# Shaping a minibinder against FlbT

A tyrosine marks one helical face of FlbT, a flagellar protein from Hyphomicrobiales. Beside it lie isoleucines and a methionine, with glutamates and an arginine around the rim. We follow changes to a 69-residue minibinder that sits on this face. Every structure and binding outcome here is computed, and none is measured.

Target sequence: MPLRIELKPNERLIIGETTIRNGPKRSSFVVESQSRILRESDIITQSEADTPCKRLYVALEHMYLADDPQAGETAFIEIANQIMQAAPGTRAHILAIYEQLQERKLYKALKQARKLIAYETELLALAAGDRSAPAEPDDIRKARPALS

Starting binder: MFSKAFFRFIYRFLKKHRPELRKKSREEQIEEAKRYARENPEAIGESPEEIEREIDENAETMVEMVAIN

Computed backbone of the complex, before any changes:
């Protein structure tokens, strides 16, 4: 089924092996053939992947765009092991991603990896705030501004 | 540390057995994993001896993964 695409100014799109950056105006077009597509919100570039979970995501992007889990499996396994060893709480996320890969649900694996990245962000923020927000062993309500 | 074959093993083993395994002791979970490896060599694509070695090397991690939901 044809897919209608609308791009904002300067928005990126990846179709198969090709990266497109839109010009200065909004564009609209139809992709008439079946293609693997990543929108700007789905893209993490290798230069942007500054954490292990983002590097795992890049490996998954390559698998998805190639429609081939074998294309990035070695990298996935290496990075997944690094993540699980450093943060045991990530094991459930890693297993969920691997299950999606085994069932060839590659876009769903990317969505699960987004949840892993969100978890990693929480862990990194907690570690950074841990020194400034003591664990409050008895008084958890001290003035830690969790104002949201 | 999980090899490629061990990722496939753990996926298949847990997919099939996790609810029952949560009721078993740590030692029973390890033995069930080894039995699964011996009984399903074709599904895993590696020798049972190699997978059993990895089960022993990763026993604590595997037991923890049984508990994960």
């Amino acid at each position: 089924m044809p897919l209608r695409i609308e791009l904002k100014p300067n928005e990126r799109l990846i179709i198969g092996e090709t990266t497109i950056r839109n010009g200065p105006k909004r564009s609209s077009f139809v992709v008439e053939s079946q293609s693997r597509i990543l929108r700007e919100s789905d893209i993490i570039t290798q230069s942007e992947a500054d954490t292990p979970c983002k590097r795992l995501y890049v490996a998954l992007e390559h698998m998805y765009l190639a429609d081939d889990p074998q294309a990035g499996e070695t990298a996935f396994i290496e990075i997944a092991n690094q993540i699980m060893q450093a943060a045991p709480g990530t094991r459930a996320h890693i297993l969920a991603i691997y299950e999606q890969l085994q069932e060839r649900k590659l876009y769903k694996a990317l969505k699960q990896a987004r949840k892993l990245i969100a978890y990693e962000t929480e862990l990194l923020a907690l570690a950074a705030g841990d020194r400034s927000a003591p664990a409050e062993p008895d008084d958890i309500r001290k003035a830690r501004p969790a104002l949201s | 540390m999980f090899s490629k074959a061990f990722f496939r093993f753990i996926y298949r083993f847990l997919k099939k057995h996790r609810p029952e395994l949560r009721k078993k002791s740590r030692e029973e979970q390890i033995e069930e994993a080894k039995r699964y490896a011996r009984e399903n060599p074709e599904a895993i694509g590696e020798s049972p001896e190699e997978i059993e070695r990895e089960i022993d090397e990763n026993a604590e991690t595997m037991v923890e993964m049984v508990a994960i939901n």

Each candidate is made from the incumbent, the best design so far, and compared with it. Residues belong to the binder unless marked as the target's.

## The N-terminal phenylalanines

The first change is F2->L, in the opening loop, where the backbone hydrogen-bonds to target N81. When it is introduced, the predicted complex is about as tight as before, and F2 stays. Leucine keeps the hydrogen bond, as we expect of a main-chain interaction.

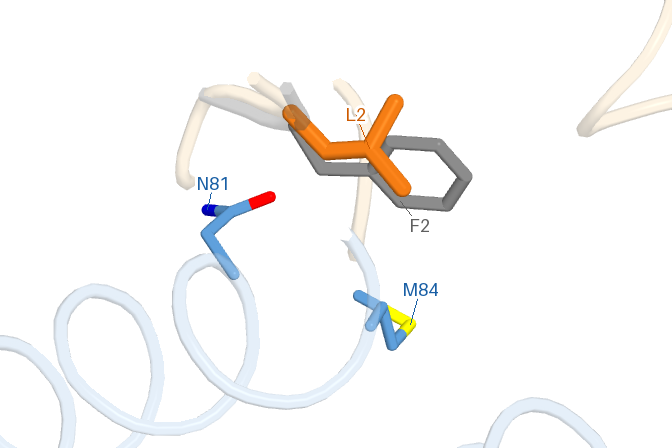
F2->L near target N81 and M84, with the old binder overlaid on the new pose, the old side chain gray, the new one orange and target residues blue. Throughout, dashed lines are the polar contacts of just the one model drawn; the text follows the consensus of the predictions, so the two can differ.

F7->L alters a helix 1 residue nestled among target I77, M84, I94 and Y98. Compared with the incumbent, its predicted binding is judged far worse. No reliable placement of the binder emerges. Leucine is also hydrophobic, so this patch probably needs the ring's size and flat shape.

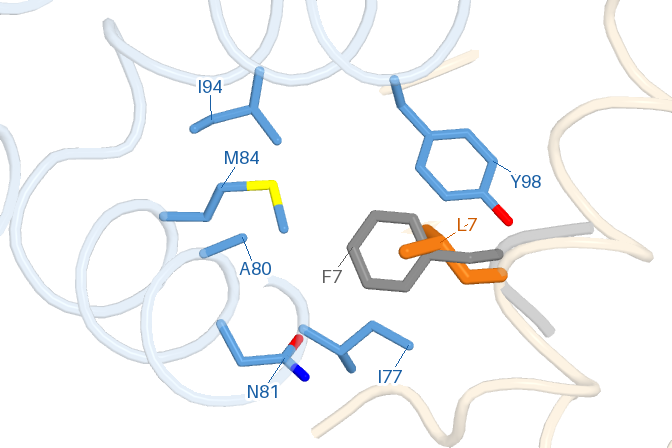
F7->L among target I77, A80, N81, M84, I94 and Y98.

## Helix 2 and the C-terminal loop

E32->F replaces a helix 2 glutamate that has no lasting contact with the target. The modelled interaction is essentially unaffected, and the change is dropped. K4 gains a salt bridge to target E73, but the new ring finds no partner, which probably explains the tie.

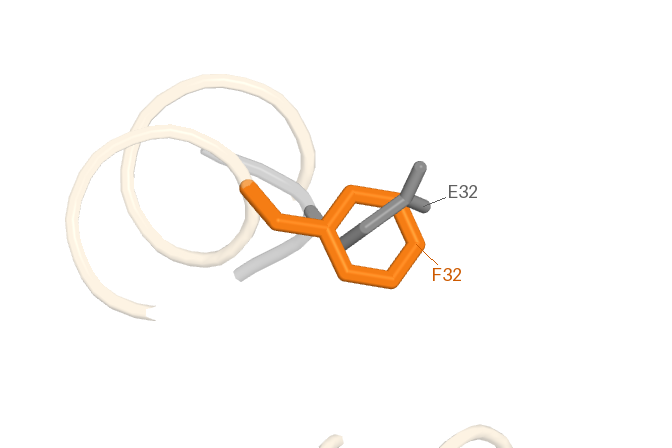
E32->F, with no target residue near enough to draw.

I68->A trims a C-terminal loop residue that rests on target A92. The predicted interaction keeps about the strength of the incumbent, which stays. Alanine loses that contact, while K4 again pairs with target E73. The isoleucine's contact seems to be worth little.

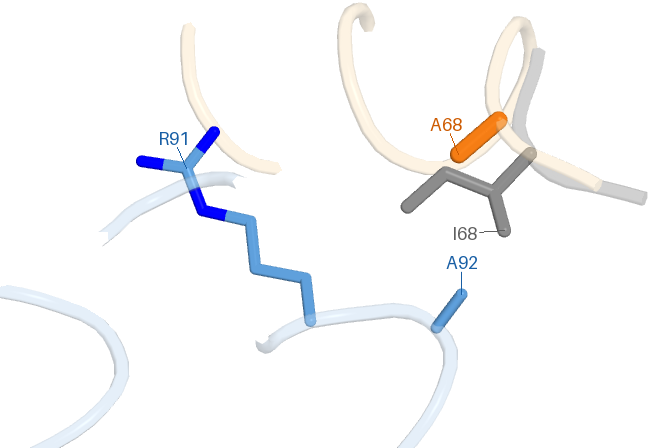
I68->A beside target R91 and A92.

I68->M puts a flexible, unbranched chain in the same place by target A92. With it, the binder is predicted to grip better, and it becomes the incumbent. Methionine reaches both target R91 and A92, though added contact need not be the cause.

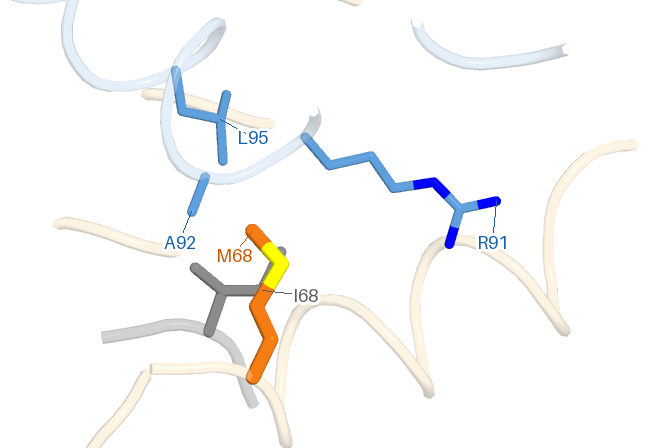
I68->M beside target R91, A92 and L95.

M68->G removes the side chain lying against target R91 and A92. The model says this strengthens the interface, so G68 is carried forward. Glycine makes no steady contact, but F7 now meets target A80 and K15 pairs with target E99. Contacts at position 68 cannot explain why methionine and glycine help while alanine does not. Flexibility, of side chain or backbone, may let the binder settle.

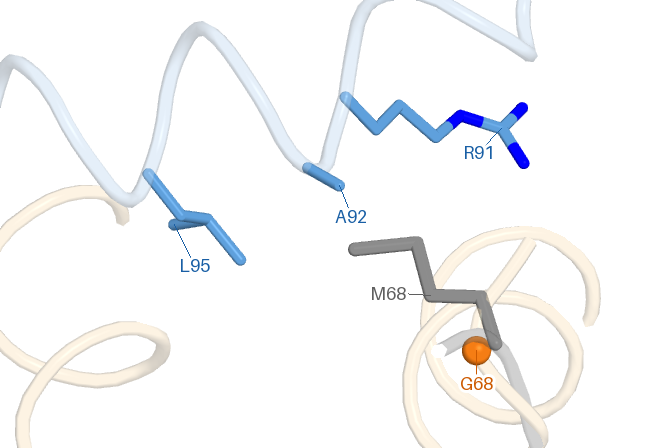
M68->G beside target R91, A92 and L95.

## The charged rim

K15->H replaces a helix 1 lysine that forms salt bridges with target E99 and E103. When it is introduced, the predicted complex is weaker. Histidine only grazes target E99, and F7 leaves target A80, although R8 gains a bridge to target E73. Shorter and mostly neutral, histidine probably suits these acids poorly.

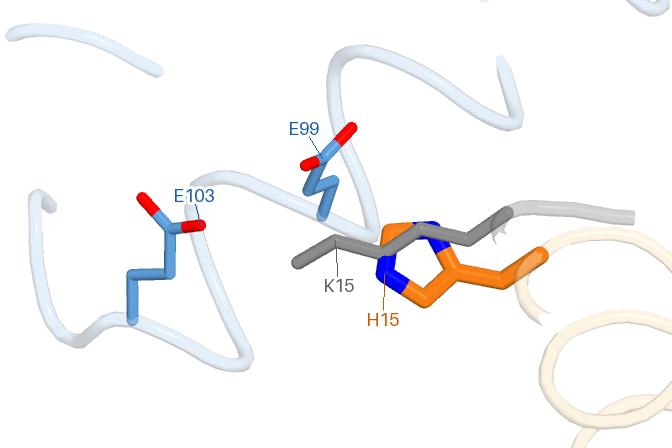
K15->H facing target E99 and E103.

E64->W changes the helix 3 glutamate that pairs with target R91. Against the incumbent, its computed binding is judged far worse. Tryptophan merely brushes target A92, and F7 again leaves target A80. The likely cost is a salt bridge traded for a bulky ring with little to lie against.

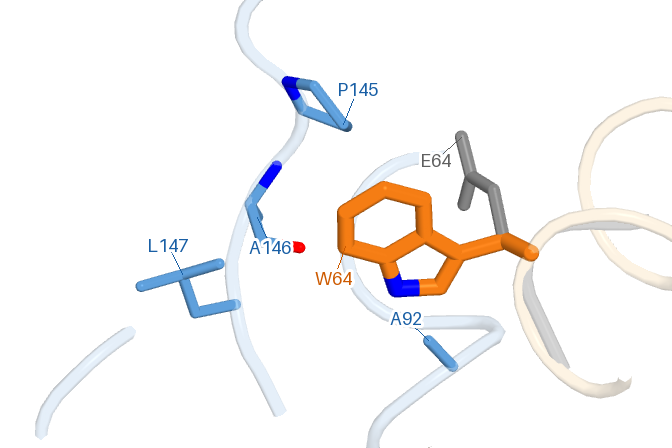
E64->W near target A92, P145, A146 and L147, with the old binder overlaid on the new pose.

## The opening loop and the start of helix 1

F2->Y adds a hydroxyl to a residue that now lies on target M84 and still bonds through its backbone to target N81. The predicted interaction suffers greatly. Tyrosine keeps both contacts and, along with F7, reaches target L95. However, F7, K15 and M65 lose target A80, E99 and R91, respectively. Fitting a polar group into nonpolar surroundings may disturb the wider interface.

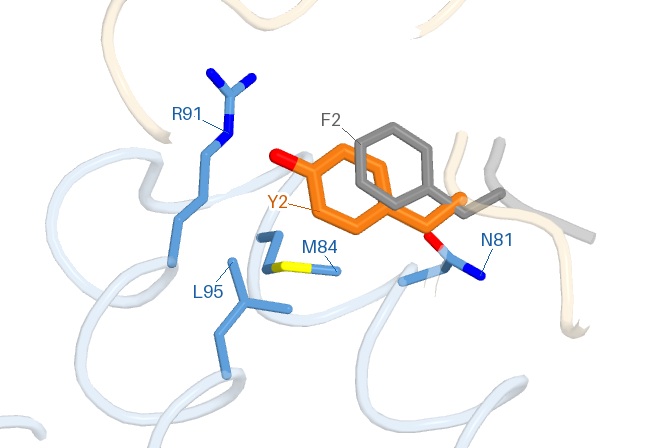
F2->Y among target N81, M84, R91 and L95.

The next candidate combines F2->Y with M1->G, removing a side chain that leans on target N81. Its modelled interaction loses much strength against the incumbent. Glycine hardly reaches target N81, tyrosine behaves as before, and E64 and K15 lose their bridges to target R91 and E99. Since F2->Y is costly alone, we cannot assign glycine's share.

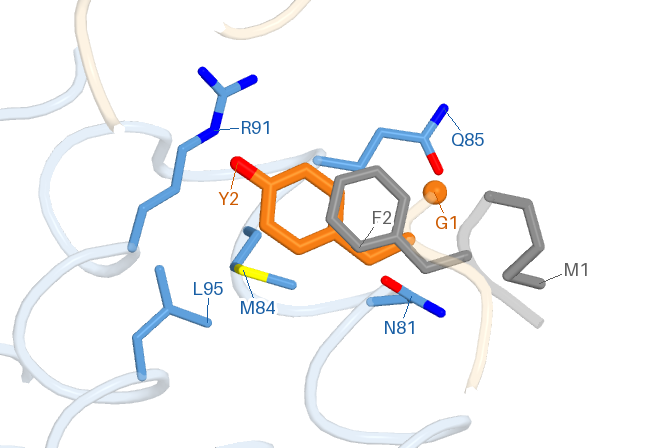
M1->G and F2->Y near target N81, M84, Q85, R91 and L95.

K4->R changes a helix 1 lysine that only skims target E73, I77 and Y98. With arginine, the binder is expected to grip about the same, so the incumbent stays. R4 makes a salt bridge to target E73 and a hydrogen bond to target T74, while K15 loses its bridge to target E99. These effects may cancel.

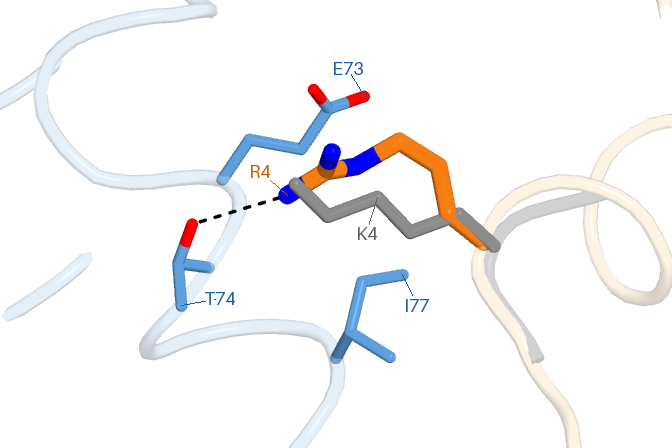
K4->R beside target E73, T74 and I77.

K4->V replaces that same loosely engaged lysine, together with E27->A at a helix 2 position with no steady target contact. The model says the pair strengthens the interface, and both changes enter the incumbent. V4 sits on target I77, while A27 remains unengaged. M1 gains target Q82, and F2 and F7 close onto target N81, although F7 loses target A80 and K15 its bridge to target E103. Valine against isoleucine is a plausible hydrophobic gain, but neither change is tested alone.

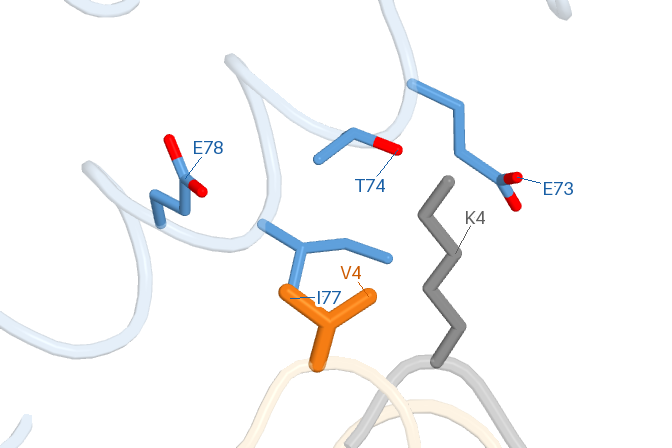
K4->V beside target E73, T74, I77 and E78.

## Along the helices and their lead-in

L14->F enlarges a helix 1 residue in glancing contact with target L95. When it is introduced, the predicted complex is weaker. The ring engages target L95 no better, F2 and F7 stop packing against target N81, and R8 leaves target I77. The extra bulk may nudge helix 1 out of its fit.

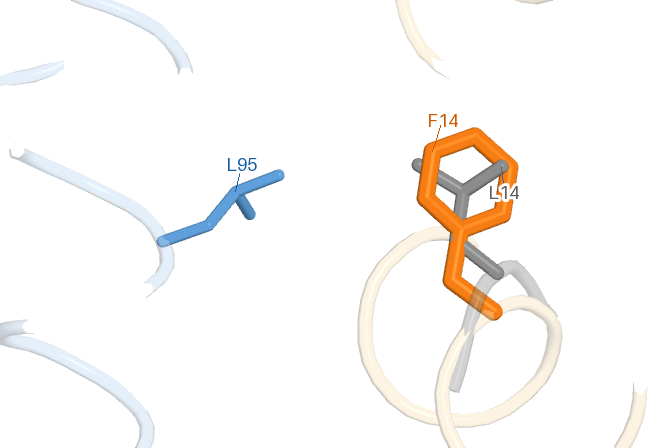
L14->F beside target L95.

R53->E and T61->V both fall in helix 3, where R53 has no lasting target contact and T61 just brushes target R91. Set against the incumbent, this candidate's predicted binding is judged far worse. Contacts at both positions are unchanged, yet M1 loses target Q82, and F2 and F7 lose their packing against target N81. Local contacts do not explain this, and we cannot separate the two changes.

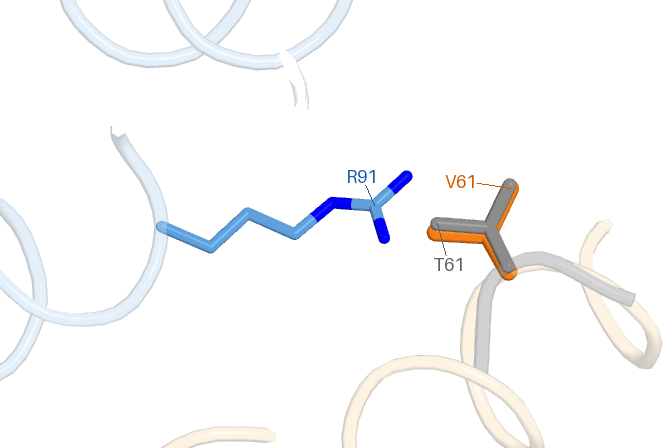
T61->V beside target R91.

Y11->Q comes paired with L14->F. In helix 1, Y11 lies across target Y98, E99 and Q102, while L14 skims target L95. The computed interaction suffers badly. Glutamine keeps target Y98 and E99 but not Q102. F14 and I10 now press on target L95, while M1 loses target Q82 and Q85. As L14->F alone costs less, losing the tyrosine probably adds to the damage.

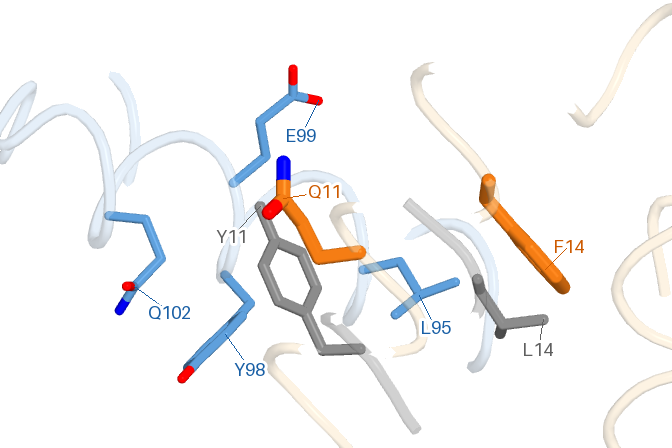
Y11->Q and L14->F facing target L95, Y98, E99 and Q102.

S3->T and R8->I change a loop serine lightly touching target N81 and a helix 1 arginine that pairs with target E73 and lies along target I77. The predicted interaction loses a great deal of strength, and the binder's position becomes uncertain. Isoleucine cannot make the salt bridge, but either change could be responsible.

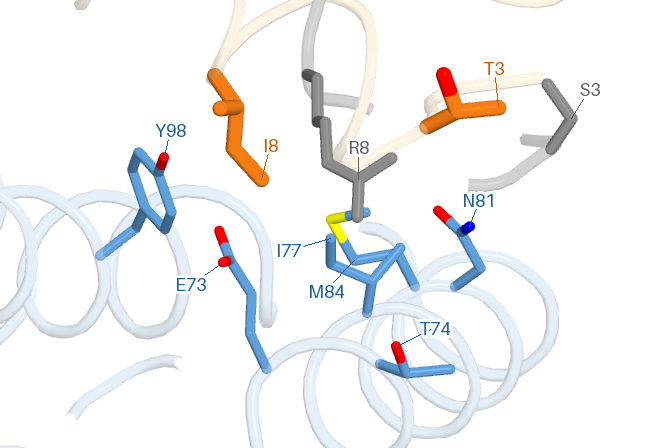
S3->T and R8->I near target E73, T74, I77, N81, M84 and Y98.

L14->A shortens the leucine at the edge of target L95, and E32->F replaces the unengaged helix 2 glutamate. With both, the binder is predicted to grip far worse. A14 still grazes target L95 and F32 finds no partner, but the binder shifts: R18 pairs with target E99, while M1 leaves target Q82 and Q85. E32->F is neutral in the starting design, so suspicion falls on alanine. Leucine may be the size that best holds helix 1 in place.

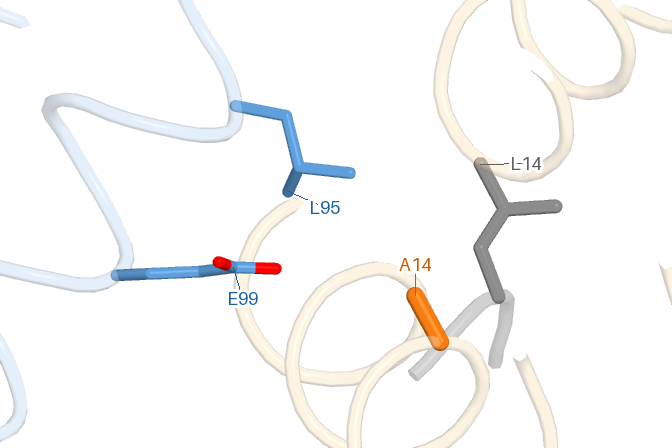
L14->A near target L95 and E99.

S3->T now comes alone, at the serine bordering target N81. The model says it greatly weakens the interface. Threonine makes no steady contact, and M1, F7 and R8 lose target Q85, N81 and I77, respectively. Its branched side chain may distort the entry into helix 1. This change could account for the earlier double's result, leaving the cost of R8->I unknown.

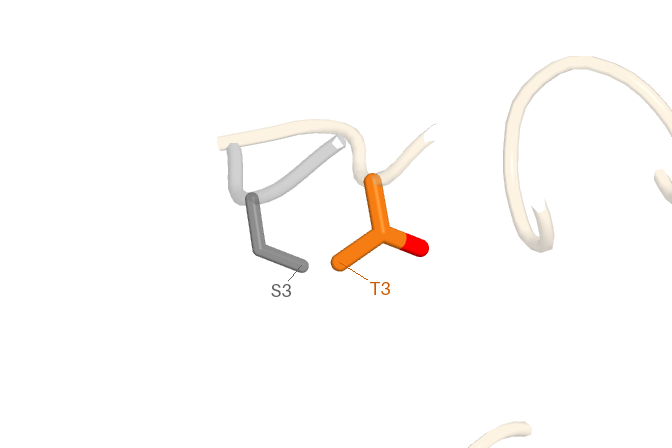
S3->T, with no target residue near enough to draw.

Y11->I replaces the ring spanning target Y98, E99 and Q102. When it is introduced, the predicted complex is far weaker. Isoleucine meets target L95, Y98 and E99 but misses Q102, and the binder shifts, loosening its N-terminal packing. Like glutamine, it probably lacks the reach and broad face of tyrosine.

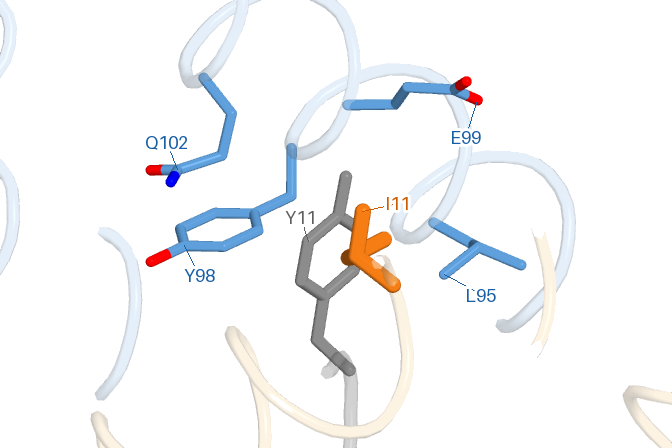
Y11->I facing target L95, Y98, E99 and Q102.

## The whole interface

The best design carries K4->V, E27->A and I68->G, the last reached through methionine. It is predicted to bind far better than the start, with a confidently modelled interface.

Final binder: MFSVAFFRFIYRFLKKHRPELRKKSRAEQIEEAKRYARENPEAIGESPEEIEREIDENAETMVEMVAGN

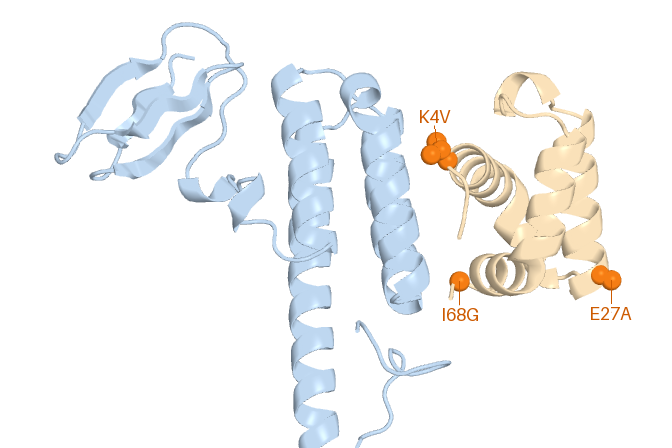
The final complex, with the target pale blue, the binder pale orange and side chains that differ from the start as orange spheres.

The predictions favor two aromatic anchors on helix 1: F7 against target I77, N81, M84, I94 and Y98, and Y11 across target Y98, E99 and Q102. Ahead of them, M1 and F2 hold the region around target N81, with serine preferred at position 3. A small hydrophobic residue at position 4 appears to suit target I77, though its benefit is seen only alongside A27.

At the rim, the predictions favor complementary charges: E64 for target R91, K15 for target E99 and, less directly tested, R8 for target E73. They also prefer leucine at position 14 and glycine at 68. They argue against replacing either anchor with a smaller side chain, giving up the salt bridges at 15 and 64, or adding a hydroxyl at position 2, a branch at 3 or bulk at 14.